# Designing a minibinder against a YjbQ family protein

The target is a YjbQ family protein from Chloroflexota.

Target sequence: MVTEKITQLHKIESSKSDFIVFAETLNYETNHALEFIDITEPVREFVSRSDVKYGQLTVSSDHTTAAVIVNENEPLLINDMARILARFAPTGDYYEHNDFSIRTTNMTSAESANAHAHCQHLLLGGSESLPIHNGVLRLGRWQSIFFVELDHARPRSIYLQAIGVKGSDQE

Starting binder sequence: MMTSPERERRLAELRARRDELQRIFGALLERSVAVVVNNPVGDPGARRVLAEIREGRAEVEEQLREVARARRALR

Computed backbone of the complex, before any changes:
Amino acid sequence: MVTEKITQLHKIESSKSDFIVFAETLNYETNHALEFIDITEPVREFVSRSDVKYGQLTVSSDHTTAAVIVNENEPLLINDMARILARFAPTGDYYEHNDFSIRTTNMTSAESANAHAHCQHLLLGGSESLPIHNGVLRLGRWQSIFFVELDHARPRSIYLQAIGVKGSDQE
Amino acid sequence: MMTSPERERRLAELRARRDELQRIFGALLERSVAVVVNNPVGDPGARRVLAEIREGRAEVEEQLREVARARRALR
Repeated sequence: MVTEKITQLHKIESSKSDFIVFAETLNYETNHALEFIDITEPVREFVSRSDVKYGQLTVSSDHTTAAVIVNENEPLLINDMARILARFAPTGDYYEHNDFSIRTTNMTSAESANAHAHCQHLLLGGSESLPIHNGVLRLGRWQSIFFVELDHARPRSIYLQAIGVKGSDQE
Repeated sequence: MMTSPERERRLAELRARRDELQRIFGALLERSVAVVVNNPVGDPGARRVLAEIREGRAEVEEQLREVARARRALR
């Protein structure tokens, strides 16, 4: 008696004529550690320029000592968030990454003691992914997109990418 | 007209001031952690100290912005 094996393949095809990839780099000159820069409006303007109707936005820090988060833009809450980050990874703690007597990997002549910023980056993350629906970035009433400087005043870049489908030209 | 060695000296001065201001900023944050951790919820004395720290942070942040602007103007 021969055991019969049945395999079923389903092929799903979609049109590629409406698919969009649109990307831009935002550049900032940051001013200090724990500067929370609200980038919500530049990102909304980017989404509007992208012509994506339904898809996803990626907002990504190019740096491991800066972060991208979504939270509420309320000044006392921003103070609380900065305090939590300082509690989690204080600048005054010992970090092996800052111990230049033992570290040999990825050394440069201008190394600074920035391990706290890397650890805070671990907690916050380097990117956010957000839906685009009906040509609009989907954010709740209290959601803002922050770029967070964790190290010190420096030039920073943020990569924005919108991907998805273009809407119908017919209303 | 600023010479290249003169510009480098000024940049070094601005970096030192930034580093000192960032040490002060970090110390204020660490003080605020200690106040929160070591006092009961809603303590009026702790609330006043946190308000003072918040004001001190804002002052240091403004000075750091000024230093960053001055450094950018030399580039």

All structures and binding outcomes here are predicted by computation, and none has been measured.

## Trial 1

Binder R18 packs against and hydrogen-bonds to target H152, binder L64 rests on target H32, and binder R72 contacts target E29 and N31. What does R18->H + L64->Q + R72->K do?

Result: The variant badly underperforms the starting design in silico and is dropped. No reliable bound arrangement emerges, and the loss cannot be pinned on any one mutation.

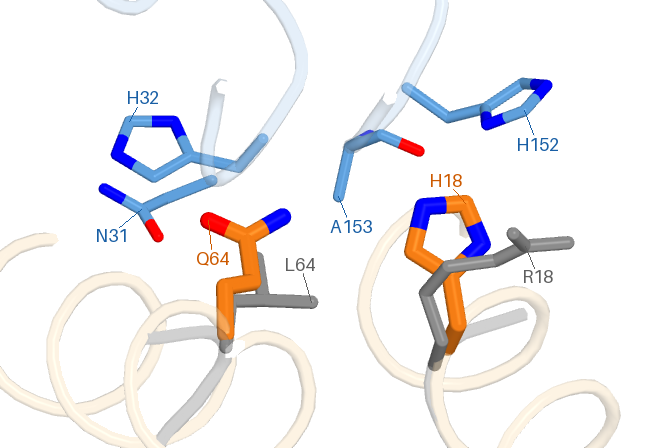
L64->Q and R18->H overlaid on the earlier pose near target H32 and H152, with old side chains gray, new ones orange and target residues blue. Only one of the repeated predictions is pictured each time, with dashes for its possible hydrogen bonds; a bond that most other predictions lack is treated as absent in the text.

## Trial 2

Binder V33 lies against target R83 and R87, binder R54 touches target L76, and binder E55 has no steady partner. How does V33->T + R54->A + E55->R fare?

Result: It ties with the starting design, which is retained. Threonine, similar in shape to valine, keeps both contacts, while binder A54 and R55 make no lasting ones. Binder Q22 gains a hydrogen bond to the backbone of target A33.

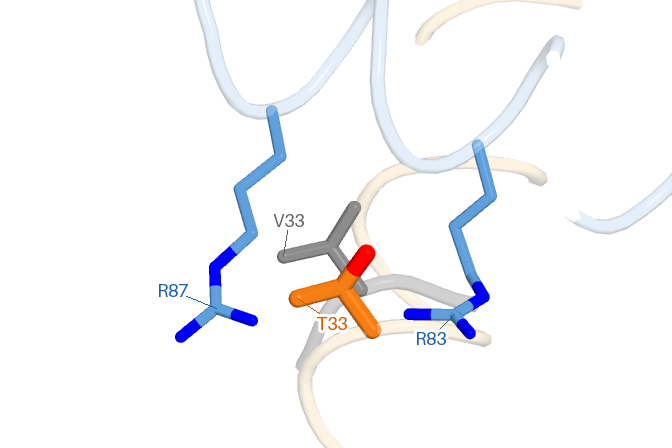
V33->T beside target R83 and R87.

## Trial 3

L29, in the binder's first helix, packs against A82 and A86 on a target helix. What follows from L29->Q?

Result: This mutation underperforms by a wide margin in silico and is discarded. The binder can no longer be placed with confidence. The two alanines probably favor a nonpolar neighbor, since their methyl groups offer glutamine's amide no hydrogen bonds.

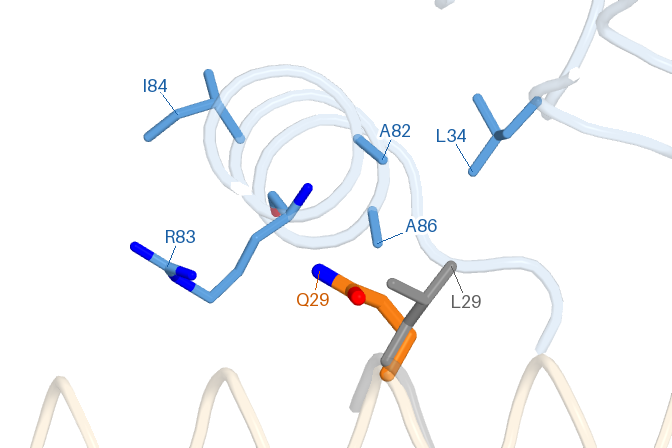
L29->Q overlaid on the earlier pose near target L34, A82 and A86.

## Trial 4

Binder G26, about a turn earlier in that helix, has no steady target contact. What happens with G26->W?

Result: The variant outperforms the starting design in silico and becomes the best design so far. Tryptophan reaches target A33, L34, A86, T91 and H116, and binder F25 now also touches target A33. The large ring system likely fills space that glycine leaves empty.

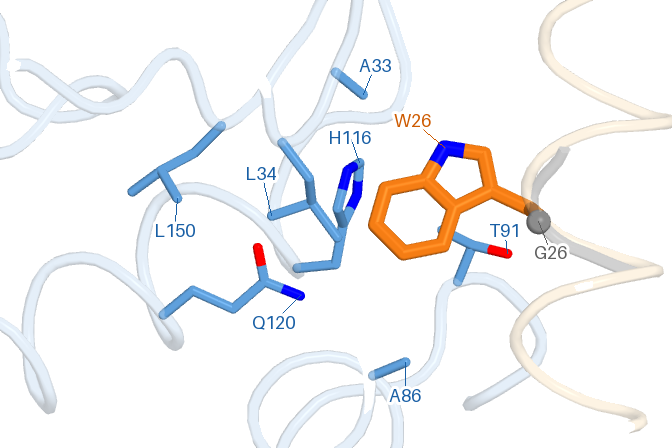
G26->W among target A33, L34, A86, T91 and H116.

## Trial 5

In the design carrying W26, binder E30 hydrogen-bonds to the side chain and backbone of target T91. Does E30->M make a difference?

Result: Predicted performance holds level, so E30 stays. Methionine packs against target A86 and P90, and binder S32 gains a hydrogen bond to target R83. These contacts may offset the lost bonds.

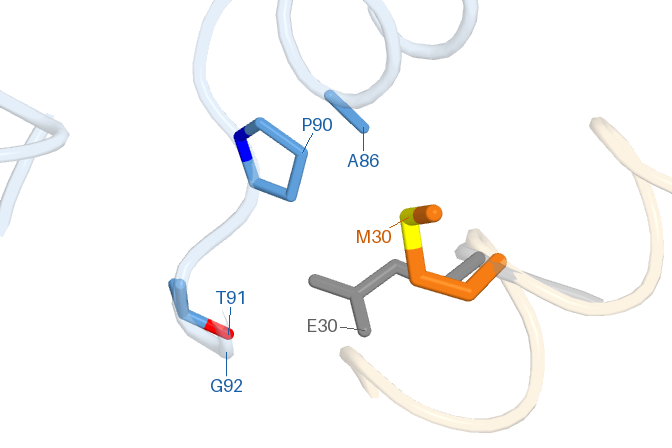
E30->M near target A86, P90 and T91.

## Trial 6

Binder F25 sits against target A33 and L34. On the binder's second helix, R57 grazes target N79 and A82, and E61 rests on target H32. What comes of F25->K + R57->W + E61->N?

Result: In silico, the combination falls far below the best design so far and is set aside. It yields no trustworthy complex. Putting a charge against nonpolar target residues could be costly, but the other two mutations may also contribute.

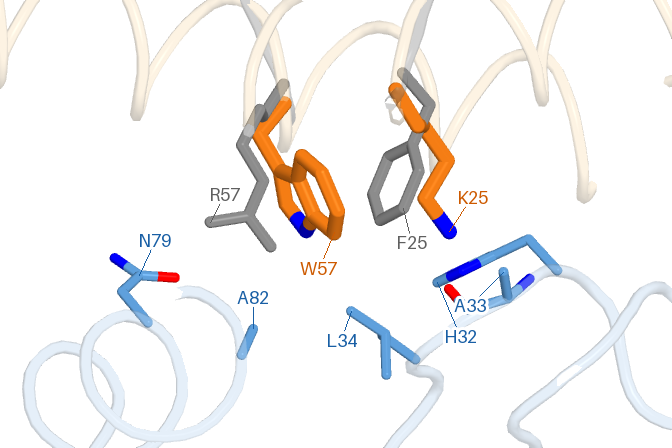
F25->K and R57->W overlaid on the earlier pose near target A33, L34, N79 and A82.

## Trial 7

R71, late in the binder's second helix, only brushes target A153. What is the effect of reversing its charge with R71->E?

Result: The prediction is essentially unchanged, and R71 is kept. Glutamate finds no steady partner, which suggests that this position contributes little to the interface.

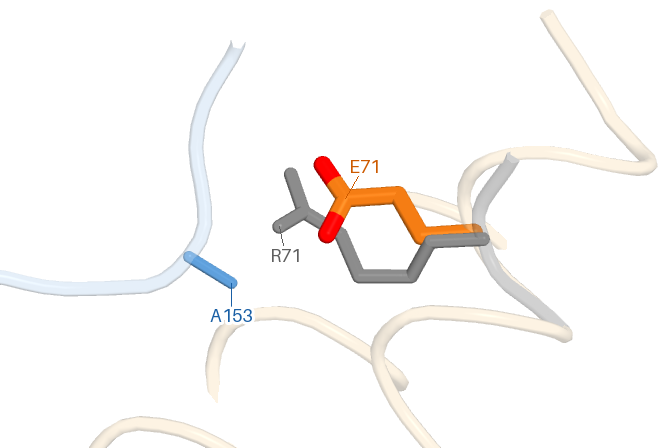
R71->E near target A153.

## Trial 8

Binder L64 packs against H32 in a target loop. How does the smaller side chain of L64->V perform?

Result: It underperforms sharply in silico, so L64 remains. Valine touches target N31 and H32, but three binder contacts disappear: the R18 hydrogen bond to target H152, F25 packing with target A33, and R65 packing with target N31. Leucine's reach may help seat both helices, and valine is also less suited to a helix.

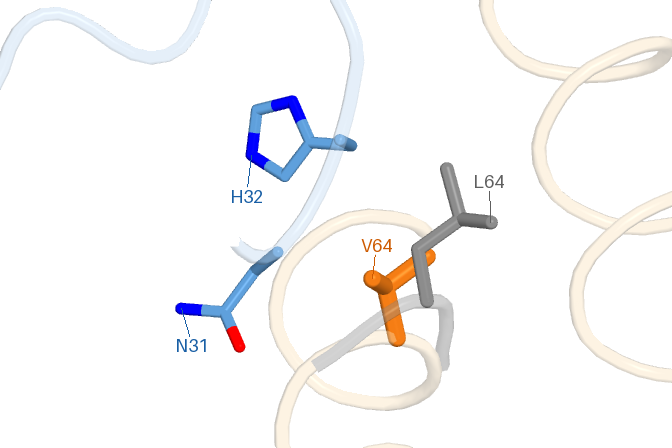
L64->V beside target N31 and H32.

## Trial 9

V37, in the binder's first helix, makes only glancing contact with target R87. What does V37->D bring?

Result: This variant outperforms the best design so far in silico, and D37 is carried forward with W26. Aspartate forms a salt bridge with target R87. Turning a marginal contact into a pair of opposite charges probably explains the gain.

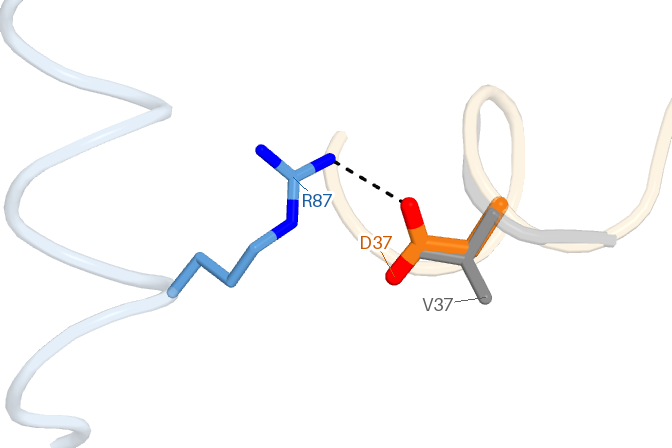
V37->D beside target R87.

## Trial 10

Binder R54 now lies along target L76 and N79. How does R54->Y compare?

Result: The two come out about even in silico, and arginine stays. Tyrosine keeps only the contact with target N79. Together with the alanine in trial 2, this suggests a tolerant position.

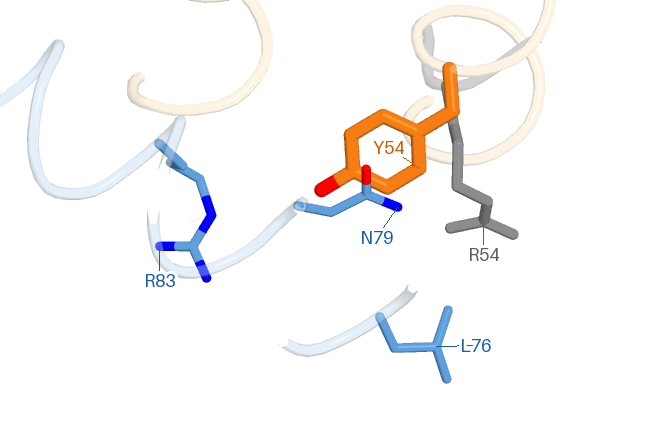
R54->Y near target L76, N79 and R83.

## Trial 11

Binder W26 contacts target A33, L34, T91 and H116, binder L29 contacts target A82, R83 and A86, and binder A68 touches target N31. Where does W26->G + L29->E + A68->G lead?

Result: The variant heavily underperforms in silico and is rejected. Binder G26 has no steady partner, binder E29 packs only against target L34, and binder G68 hardly reaches target N31. Binder R18 and Q22 shift toward target A153, losing their hydrogen bonds to target H152 and A33, respectively. Trials 3 and 4 point to lost nonpolar packing as a likely cause, though the three effects are not separated here.

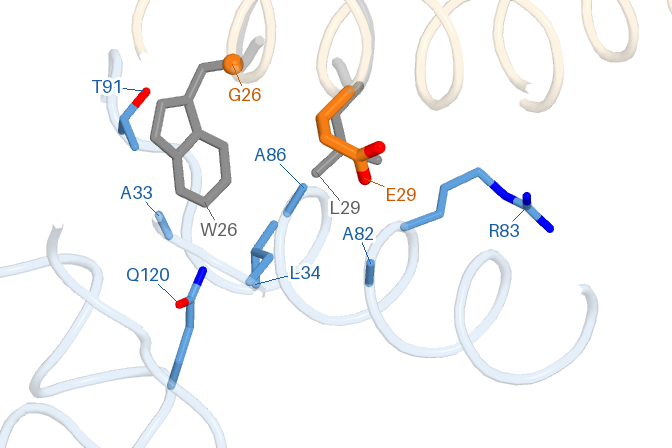
W26->G and L29->E near target A33, L34, A82, A86 and T91.

## Trial 12

Binder Q22 packs against target H152 and hydrogen-bonds to the target backbone at A33 and D151. Binder G56 has no steady partner, and binder R57 skims target N79 and A82. What does Q22->E + G56->A + R57->K produce?

Result: In silico the trio outperforms the best design so far, and all three mutations are kept. Binder E22 hydrogen-bonds to target H152, and binder K57 to target N79. The binder loses the R18 hydrogen bond to target H152, the E30 bond to the target T91 backbone, and L29 packing with target R83. The new bonds may outweigh these losses, and alanine may steady the helix without touching the target, but no mutation can be credited alone.

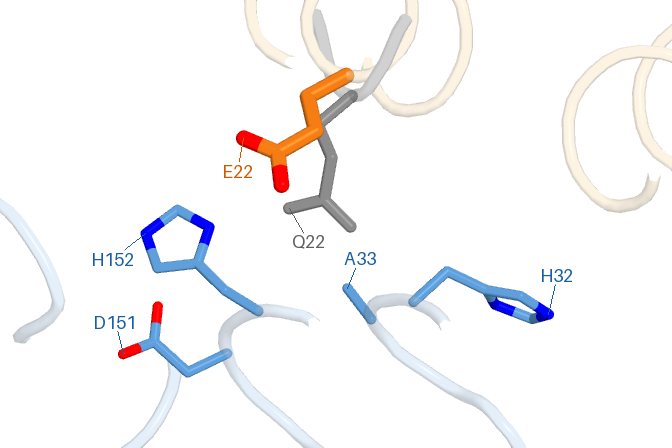
Q22->E near target A33, D151 and H152.

## Trial 13

Binder W26 still nestles among target A33, L34, T91 and H116. What happens with W26->Y?

Result: Tyrosine roughly matches tryptophan in silico, and W26 is retained. Of the four contacts, only that with target T91 persists, so the contacts alone do not explain the tie. A smaller aromatic ring may be enough here.

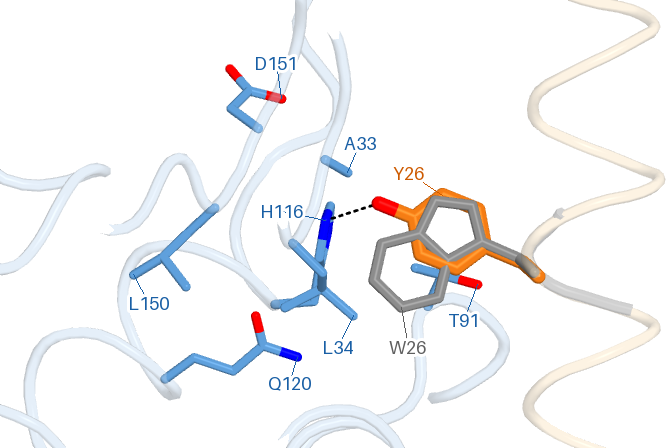
W26->Y among target A33, L34, T91 and H116.

## Trial 14

Starting again from binder W26 and the same target partners, how does W26->L fare?

Result: Leucine underperforms severely in silico and is not adopted. Like tyrosine, it touches only target T91. This time, however, binder R18 and E22 lose their contacts with target H152, and binder F25 leaves target A33, although binder L29 regains target R83. An aromatic ring may hold the first helix in place in a way that leucine cannot.

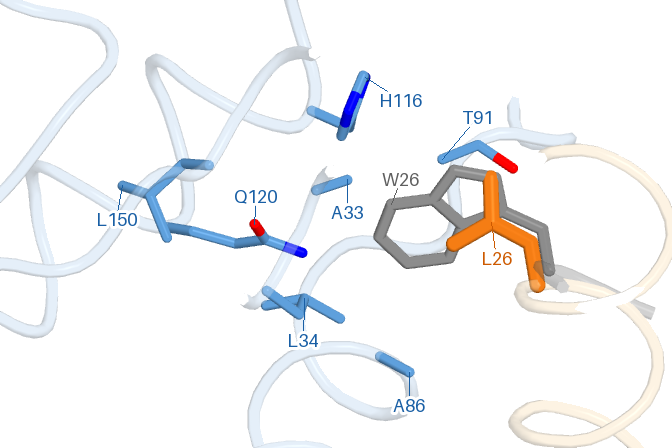
W26->L among target A33, L34, T91 and H116.

## Trial 15

Binder V36 leans on target R83. Does trimming it with V36->A matter?

Result: There is no clear change in silico, so V36 stays. Alanine still reaches target R83, suggesting that a small side chain suffices.

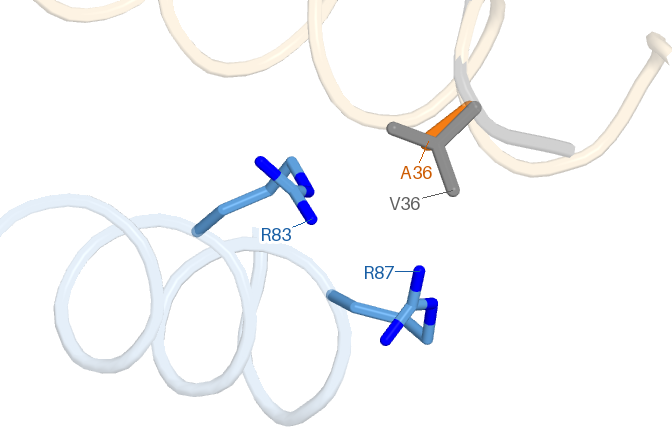
V36->A near target R83 and R87.

## Trial 16

A68, in the binder's second helix, sits against target N31. What is the effect of A68->R?

Result: The mutation greatly underperforms the best design so far in silico and is dropped. Arginine forms a salt bridge with target E29, hydrogen-bonds to target N31, and packs against target N31 and A153. Binder R72 trades its packing with target E29 for a salt bridge, but binder R18 and E22 both lose hold of target H152. The bulky side chain may shift the binder, gaining local contacts at the expense of more valuable ones.

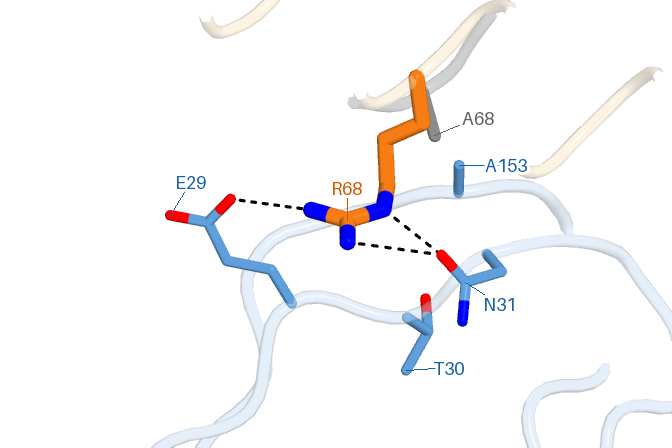
A68->R near target E29, N31 and A153.

## The overall best design

The best design comes from trial 12 and carries Q22->E + G26->W + V37->D + G56->A + R57->K. It far outperforms the starting design in silico, and its interface is predicted with confidence.

Final binder sequence: MMTSPERERRLAELRARRDELERIFWALLERSVAVVDNNPVGDPGARRVLAEIREAKAEVEEQLREVARARRALR

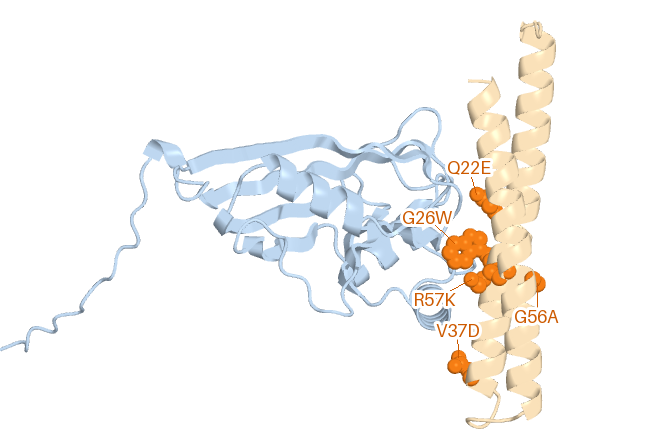
The whole final complex, with the target pale blue, the binder pale orange and side chains that differ from the start as orange spheres.

## What this target wants from a binder

On the binder's first helix, the predictions favor a nonpolar core: an aromatic ring at 26, tryptophan or tyrosine, and leucine at 29 against target A82 and A86. Binder F25 extends this core over target A33 and L34, though it is never tested alone.

Polar contacts flank the core. Aspartate is favored at binder position 37, opposite target R87. Binder E22 and K57, which bond to target H152 and N79, are favored as a group with binder A56. Contact with target H152 looks worth preserving, since it erodes in several of the poorest variants.

On the second helix, the predictions favor leucine at 64 against target H32 and a small alanine at 68 against target N31, with binder R72 and R75 reaching target E29. Binder positions 30, 33, 36, 54, 55 and 71 tolerate the replacements tried.

The predictions argue against glycine or leucine at binder position 26, a polar residue at 29, valine at 64 and arginine at 68. Judge each new contact together with what it disturbs elsewhere.